# Substitutions in a minibinder against a gammaproteobacterial HIT family protein

A proline sits in an exposed loop of this HIT family protein from Gammaproteobacteria, between a leucine-rich stretch and a run of polar and basic residues. A 93-residue minibinder is modelled against this surface. Every structure and outcome here is a prediction, with no binding measurement behind it.

Target sequence: MDCVFCQIGQGRAPAARVFEDEHCCAFMDIHPLGRGHVLVIPKTHVVQITELSDPVSNHLFSVARNILKAQRVVGWGVDGTNLLINDGKAANQTLPHTHIHVIPREKGDSLKSAGRLLLHVTGLFGPKTRPHILQEQAEALRNALETPSG

Starting binder: SKKKKEIIKMLFLLFIIYYLLVLEQAEEEKFTPKDFAENVKDFHEKAKKKVKKIGSKELKEFLKIIIKKTKDFNRKYFGTDEEDDFFDKLINQ

Predicted starting complex, target first:
Amino acid sequence: MDCVFCQIGQGRAPAARVFEDEHCCAFMDIHPLGRGHVLVIPKTHVVQITELSDPVSNHLFSVARNILKAQRVVGWGVDGTNLLINDGKAANQTLPHTHIHVIPREKGDSLKSAGRLLLHVTGLFGPKTRPHILQEQAEALRNALETPSG
Amino acid sequence: SKKKKEIIKMLFLLFIIYYLLVLEQAEEEKFTPKDFAENVKDFHEKAKKKVKKIGSKELKEFLKIIIKKTKDFNRKYFGTDEEDDFFDKLINQ
Repeated sequence: MDCVFCQIGQGRAPAARVFEDEHCCAFMDIHPLGRGHVLVIPKTHVVQITELSDPVSNHLFSVARNILKAQRVVGWGVDGTNLLINDGKAANQTLPHTHIHVIPREKGDSLKSAGRLLLHVTGLFGPKTRPHILQEQAEALRNALETPSG
Repeated sequence: SKKKKEIIKMLFLLFIIYYLLVLEQAEEEKFTPKDFAENVKDFHEKAKKKVKKIGSKELKEFLKIIIKKTKDFNRKYFGTDEEDDFFDKLINQ
């Protein structure tokens, strides 16, 4: 398999992992659109979200929602979050393995966020976060996921 | 053509946006000169593919100029020429 997301989901490629269960995996985006940006993927290789069964797609969203809650526990995106699926070429899907973006937003970040999004959808992408910072962020999120939230 | 001109203008804008972002992130995350050079390499490799598809001499020249300026900035900001060879290779591609 040449798909990097499949390799991450199988544990065969490095990633700053936040969550994993039988059906899905969540890890830090290395070109974040906002601090603490997480990707949630199914382990099954499908290109578009409509190719997943209802139970798996509902679970994927549930995991994304729990990631969002954990981000707010850590203090990221307290004032807002973007949940985004770029599903299909017209929506600027750049990697053919469906994934949910969970993007924390900060007050006053509109210009930076727009700039990062423009770079992302054109396939150039913004700057990479240093690997040790991604690992620290993933650890903080893993710890927050162990805390009950309402 | 008119469409080609607009694509070139958009790429100039995207370069400006990228450099503003990478400079801010370099300060926030305390980039080493290697961290900065690797980020710039990643961006310029992606940009080079788009410039090649467009086939614009103006964009090819722009890419070389901006990499040259990035090399000079890297040396000045970090106080070292350790990454000069890396930027020279990128310029000559």

Substitutions are always in the binder, and residues numbered above 100 belong to the target. The binder's first helix lies along target residues from K112 to I133, crossing L119 and P127. Its second helix faces the loop from L124 to R130. Each variant is made from the incumbent, the best design so far, and compared with it.

## 1. Positions 24 and 43

With E to N at position 24 and F to Y at position 43, predicted affinity falls. E24 forms a salt bridge with K112, whereas the shorter, neutral asparagine only grazes it. Binder E28 takes up a bridge to that lysine, and Y43 adds L119 to the L124 contact of F43. These gains evidently do not compensate, perhaps because the new hydroxyl suits the leucines poorly. The starting design remains the incumbent.

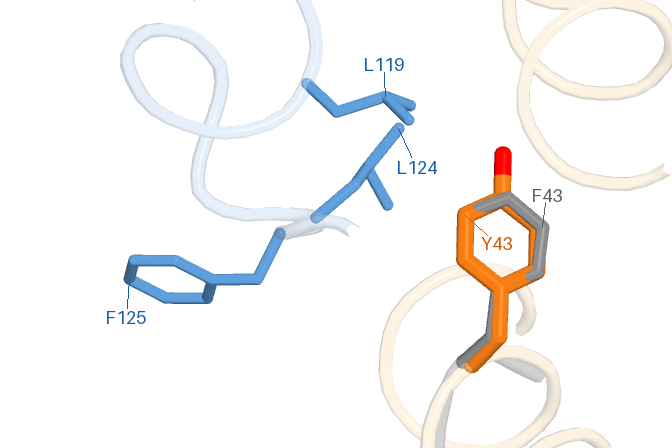
F to Y at position 43 near L119, L124 and F125, with the old side chain gray, the new one orange and target residues blue. In every panel, a dashed line is a polar contact in that particular model; the text goes by what most predictions agree on, which may be fewer bonds.

## 2. Positions 32 and 35

Combining T to V at position 32 with D to K at position 35 is predicted to be very harmful, and the model finds no reliable binding arrangement. T32 only brushes R130, but D35 forms a salt bridge with it. Lysine would put a positive charge beside that arginine, making repulsion the likelier cause. Neither substitution is kept.

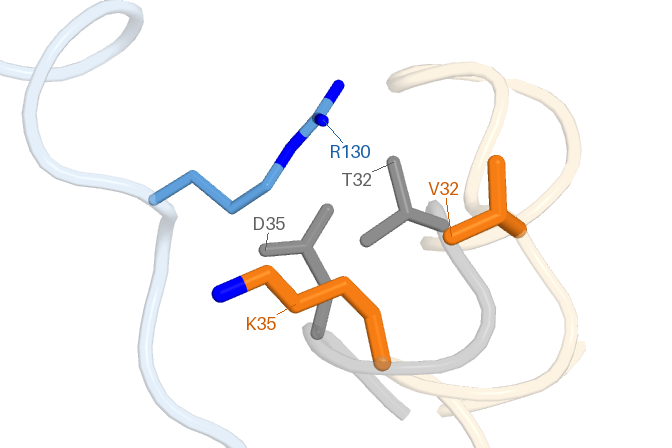
D to K at position 35 and T to V at position 32, with target R130.

## 3. Positions 25 and 42

Predicted affinity rises with Q to L at position 25 and D to E at position 42. Position 25 trades a hydrogen bond to the K128 backbone for contact with P127, whose nonpolar ring suits leucine. D42 merely rests against K128, while glutamate, one methylene longer, forms a salt bridge with it.

Elsewhere, binder M10 gains contact with T122 and binder E29 a hydrogen bond to T129, while L21 loses R116 and K50 stops lying against L124. Either substitution could supply the benefit, and both enter the new incumbent.

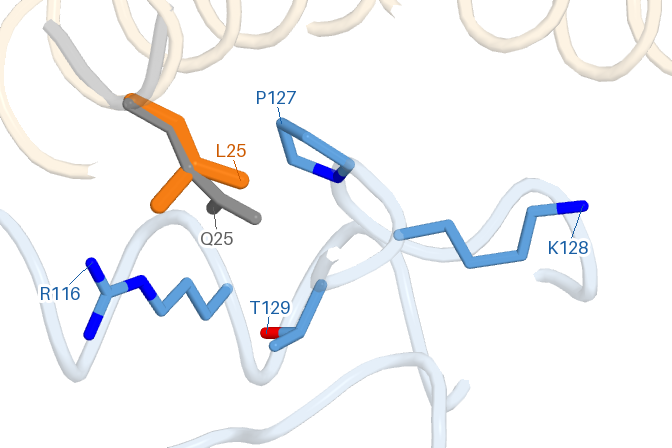
Q to L at position 25, with target R116, P127, K128 and T129.

## 4. Positions 18 and 21

The variant carrying Y to H at position 18 and L to Y at position 21 scores far below the incumbent, with no dependable placement on the target. Y18 spans L119, G126 and P127, and L21 also meets P127. Histidine offers a smaller, more polar ring, while tyrosine may crowd the space that leucine fills. Both are discarded.

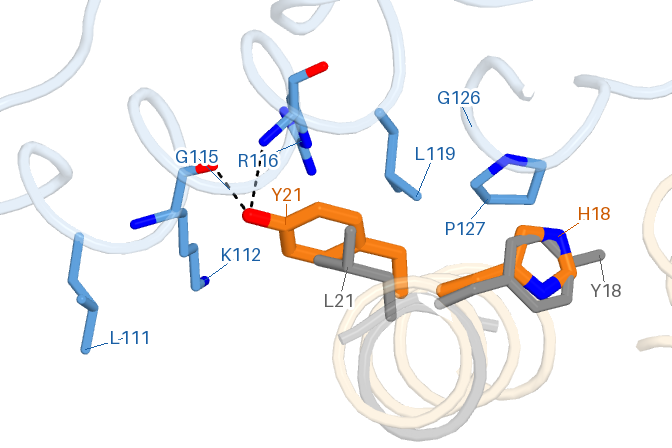
L to Y at position 21 and Y to H at position 18, with target residues including K112, R116, L119 and P127.

## 5. Positions 10 and 35

M to F at position 10, together with D to E at position 35, is predicted to stabilize the complex. Methionine touches only T122, but the phenyl ring reaches L118 as well, extending the nonpolar interface along the target helix. E35 preserves the salt bridge to R130, and binder L21 recovers its contact with R116.

The added leucine contact is a plausible explanation, although the longer acid may also help. This variant becomes the incumbent.

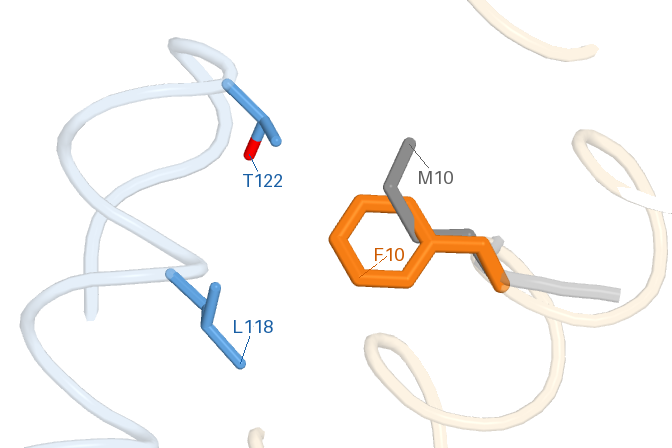
M to F at position 10, with target L118 and T122.

## 6. Positions 18 and 25

By the model, the variant with Y to I at position 18 and L to I at position 25 is much less likely to bind. No trustworthy complex emerges. Isoleucine is hydrophobic but probably cannot cover the distance from L119 to P127 as tyrosine does. At position 25, its branch near the backbone may also fit P127 and the binder helix less well. The incumbent stands.

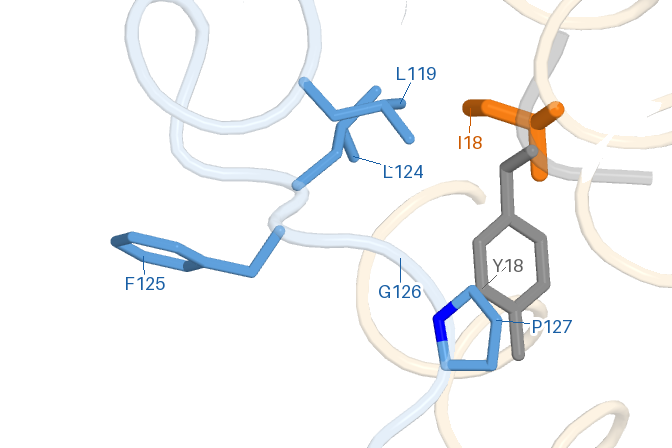
Y to I at position 18, with target L119 and the loop from L124 to P127.

## 7. Positions 18 and 43

Y to K at position 18 and F to W at position 43 are together predicted to be severely harmful. The binder cannot be placed with confidence, and the pair is dropped. Lysine brings charge to the largely nonpolar surface under Y18, and tryptophan may be too large for the place F43 occupies beside L124. Histidine, isoleucine and lysine all lack tyrosine's broad aromatic face, which suggests that it matters, though each comes with a second change.

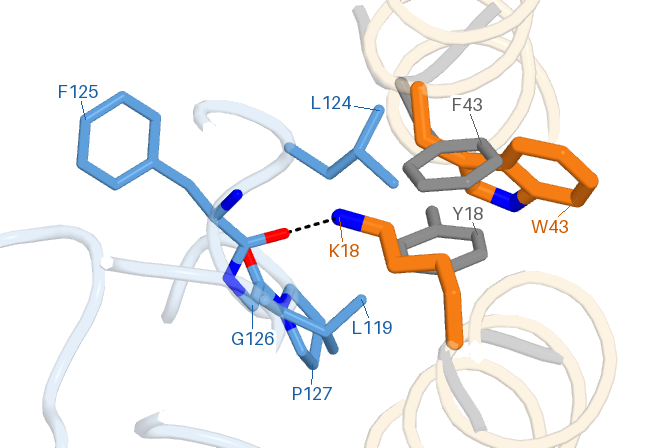
Y to K at position 18 and F to W at position 43, with target L119 and L124 through P127.

## 8. Positions 29 and 39

Predicted affinity falls sharply with E to W at position 29 and N to Y at position 39. E29 hydrogen-bonds to T129 and the R130 backbone and lies against I133; tryptophan retains only the I133 contact. Y39 keeps asparagine's contact with P127 and hydrogen bond to the K128 backbone, but fits less closely against K128.

Binder K30 also loses its backbone bond to R130, E42 its salt bridge, and K46 its contact with F125. New links from binder E28 to target R35 and from K46 to the L124 backbone do not make up the difference. The rings appear to disrupt a polar network, and neither is retained.

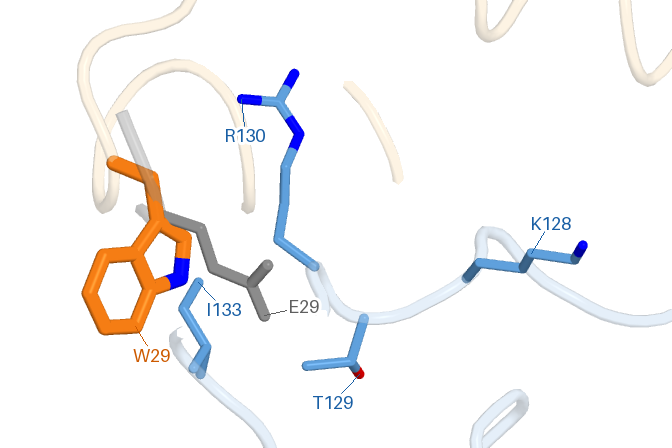
E to W at position 29, with target K128, T129, R130 and I133.

## 9. Positions 25 and 29

L to E at position 25 with E to S at position 29 scores below the incumbent and is set aside. E25 still touches P127, but brings a charge that proline cannot pair with. S29 keeps a hydrogen bond from its own backbone to R130 while giving up the other contacts of E29, including T129 and I133. Serine is presumably too short to reach them.

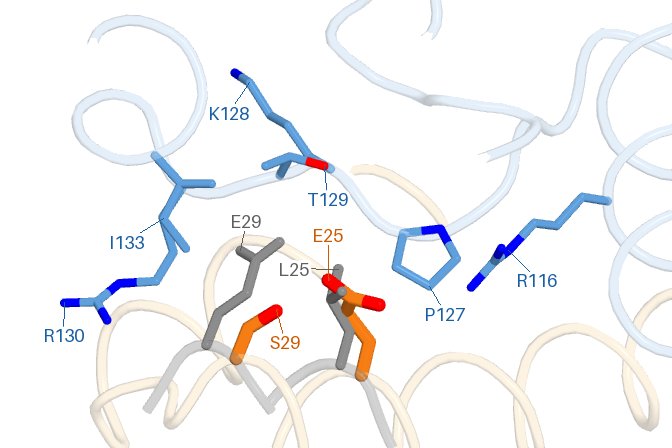
E to S at position 29 and L to E at position 25, with target residues including P127, T129, R130 and I133.

## 10. Positions 39 and 46

Introducing N to F at position 39 and K to Y at position 46 is predicted to destabilize the complex greatly, leaving its geometry uncertain. Phenylalanine has no side-chain group to replace the hydrogen bonding of N39 at the K128 backbone. K46 lies against L124 and F125, where a rigid ring may fit less easily than a flexible chain. The incumbent is unchanged.

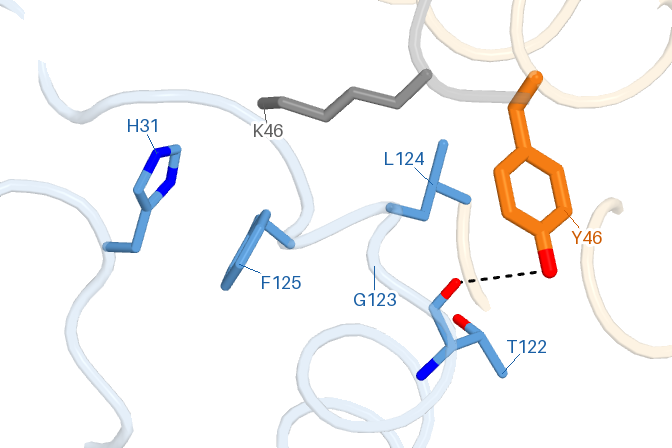
K to Y at position 46, with target H31 and T122 through F125.

## 11. Positions 46 and 47

With K to E at position 46 and A to Y at position 47, predicted affinity drops steeply. E46 keeps F125 but loses L124, and Y47, despite its size, only skims L124 as alanine does. Binder E42 and F43 gain contact with F125, and F43 with L119. However, the E29 bond to T129 and the K30 bond to R130 disappear, suggesting a shift that loosens the polar end of the interface. Neither change is adopted.

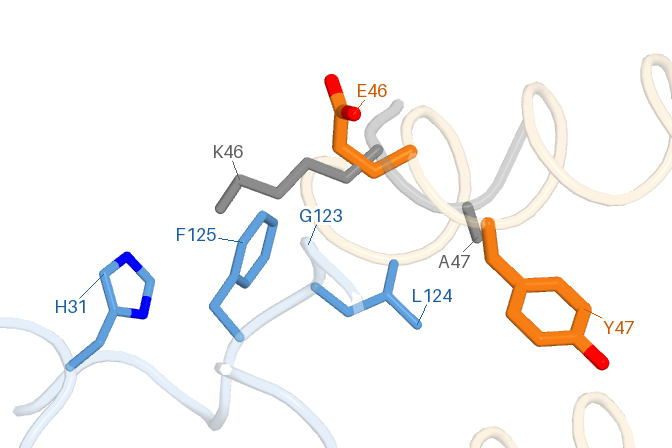
K to E at position 46 and A to Y at position 47, with target H31, G123, L124 and F125.

## 12. Positions 22 and 46

V to H at position 22 paired with K to W at position 46 scores far below the incumbent, and no convincing bound arrangement is found. V22 gives P127 a small nonpolar neighbour, which histidine replaces with a larger, polar one. Tryptophan may be too bulky to follow lysine's path across L124 and F125. Both are rejected.

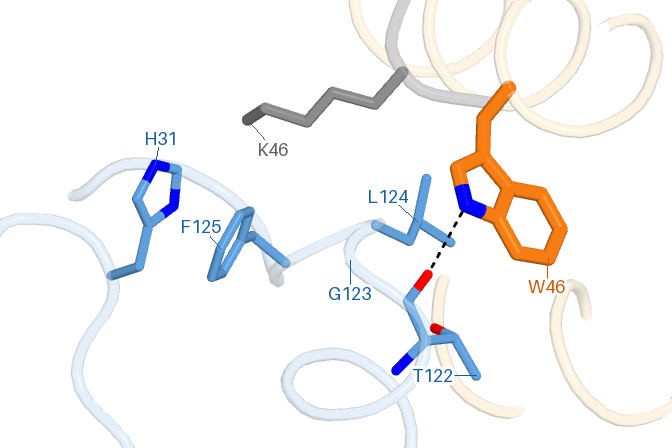
K to W at position 46, with target H31 and T122 through F125.

## 13. Positions 43 and 46

The model makes binding much less likely with F to V at position 43 and K to L at position 46. Valine has no persistent contact with the target, and L46 keeps L124 but loses F125. Binder Y18 gains a hydrogen bond to the G126 backbone and E29 a salt bridge with R130, yet E29 loses its bond to T129 and K30 its bond to R130. The shorter side chains probably cover the loop too thinly, so hydrophobicity alone seems insufficient. The incumbent stays.

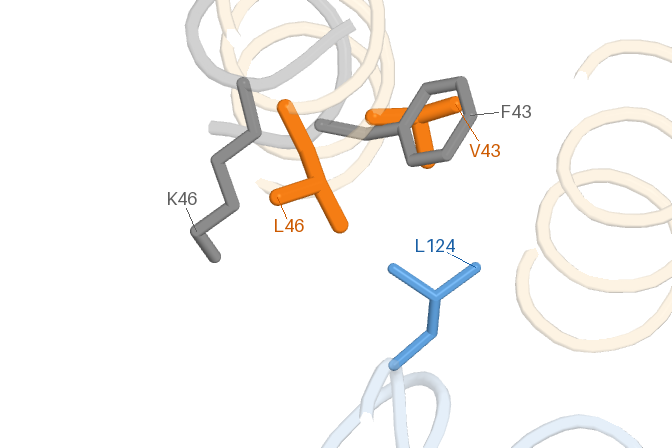
K to L at position 46 and F to V at position 43 beside target L124, with the old binder laid onto the new pose.

## 14. Positions 35 and 50

E to D at position 35 plus K to M at position 50 is predicted to be strongly harmful, and is not carried forward. D35 still forms the R130 salt bridge. Methionine touches L124 but has no amine to replace the hydrogen bond from K50 to the T122 backbone, and binder E29 loses its bond to T129. These losses may contribute, but the contacts do not fully explain so large a decline.

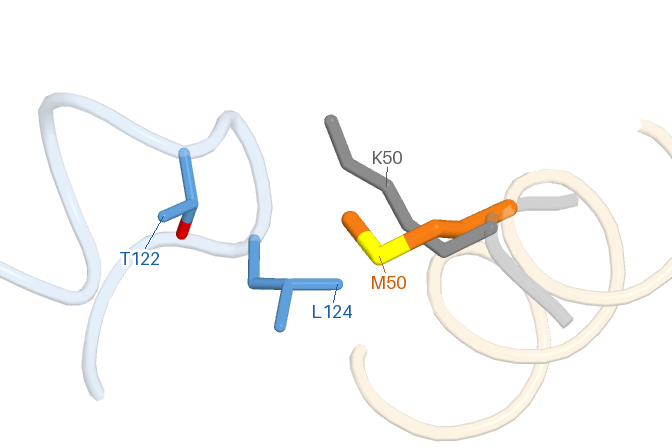
K to M at position 50, with target T122 and L124.

## 15. Positions 14 and 25

Predicted affinity falls greatly with L to Y at position 14 and L to Q at position 25, and the model settles on no reliable complex. L14 nestles among L118, L119, T122 and L124, where a larger ring with a hydroxyl may not fit. Glutamine at position 25 is compatible with a complex in the starting design, so suspicion falls mainly on the tyrosine. Neither is kept.

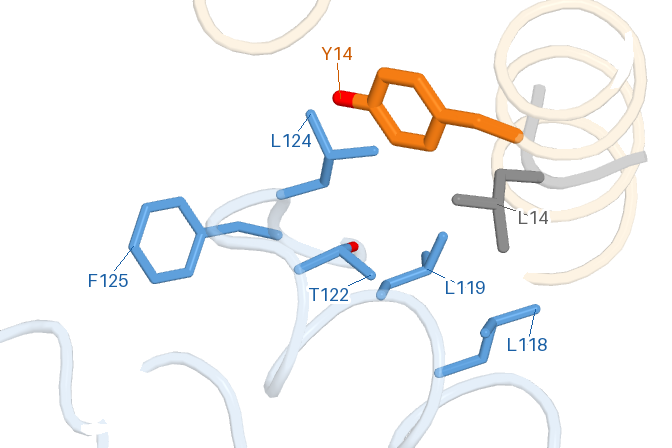
L to Y at position 14, with target L118, L119, T122, L124 and F125.

## The resulting design

The best design is variant 5, which carries F10, L25, E35 and E42. It scores far above the starting binder, and its interface is predicted with confidence.

Final sequence: SKKKKEIIKFLFLLFIIYYLLVLELAEEEKFTPKEFAENVKEFHEKAKKKVKKIGSKELKEFLKIIIKKTKDFNRKYFGTDEEDDFFDKLINQ

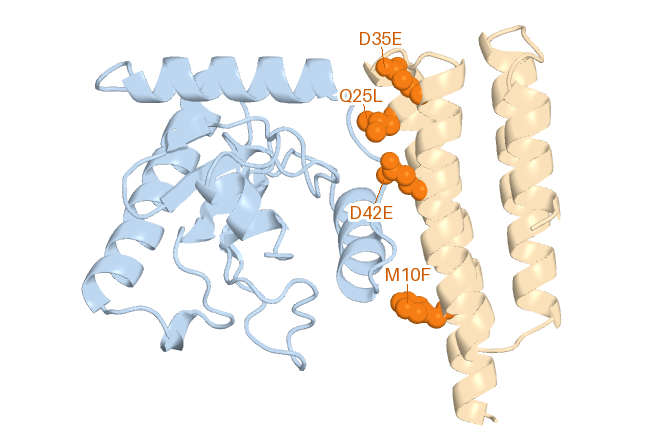
The whole final complex, with the target pale blue, the binder pale orange and side chains that differ from the start as orange spheres.

## What this target favors

Because the substitutions come in pairs, preferences at single positions are inferences. The predictions favor a closely fitted nonpolar face on the binder's first helix: phenylalanine at position 10 over L118 and T122, leucine at 14 among the target leucines, and isoleucine at 17 against G115 and L119. Around P127, they favor tyrosine at 18, with the aliphatic L21, V22 and L25.

On the second helix, F43 covers L124, K46 spans L124 and F125, and the polar N39 and K50 bond to the target backbone. Glutamates at binder positions 24, 35 and 42 pair with K112, R130 and K128, respectively, while E29 ties into T129 and the R130 backbone.

The predictions disfavor a positive charge facing R130, replacement of Y18 or K46, and shorter side chains at positions 24, 29 and 43. They also disfavor new or larger rings at positions 14, 21, 22, 29, 39 and 43. The added ring that accompanies a predicted gain is at position 10, where it reaches a target leucine with the polar network intact.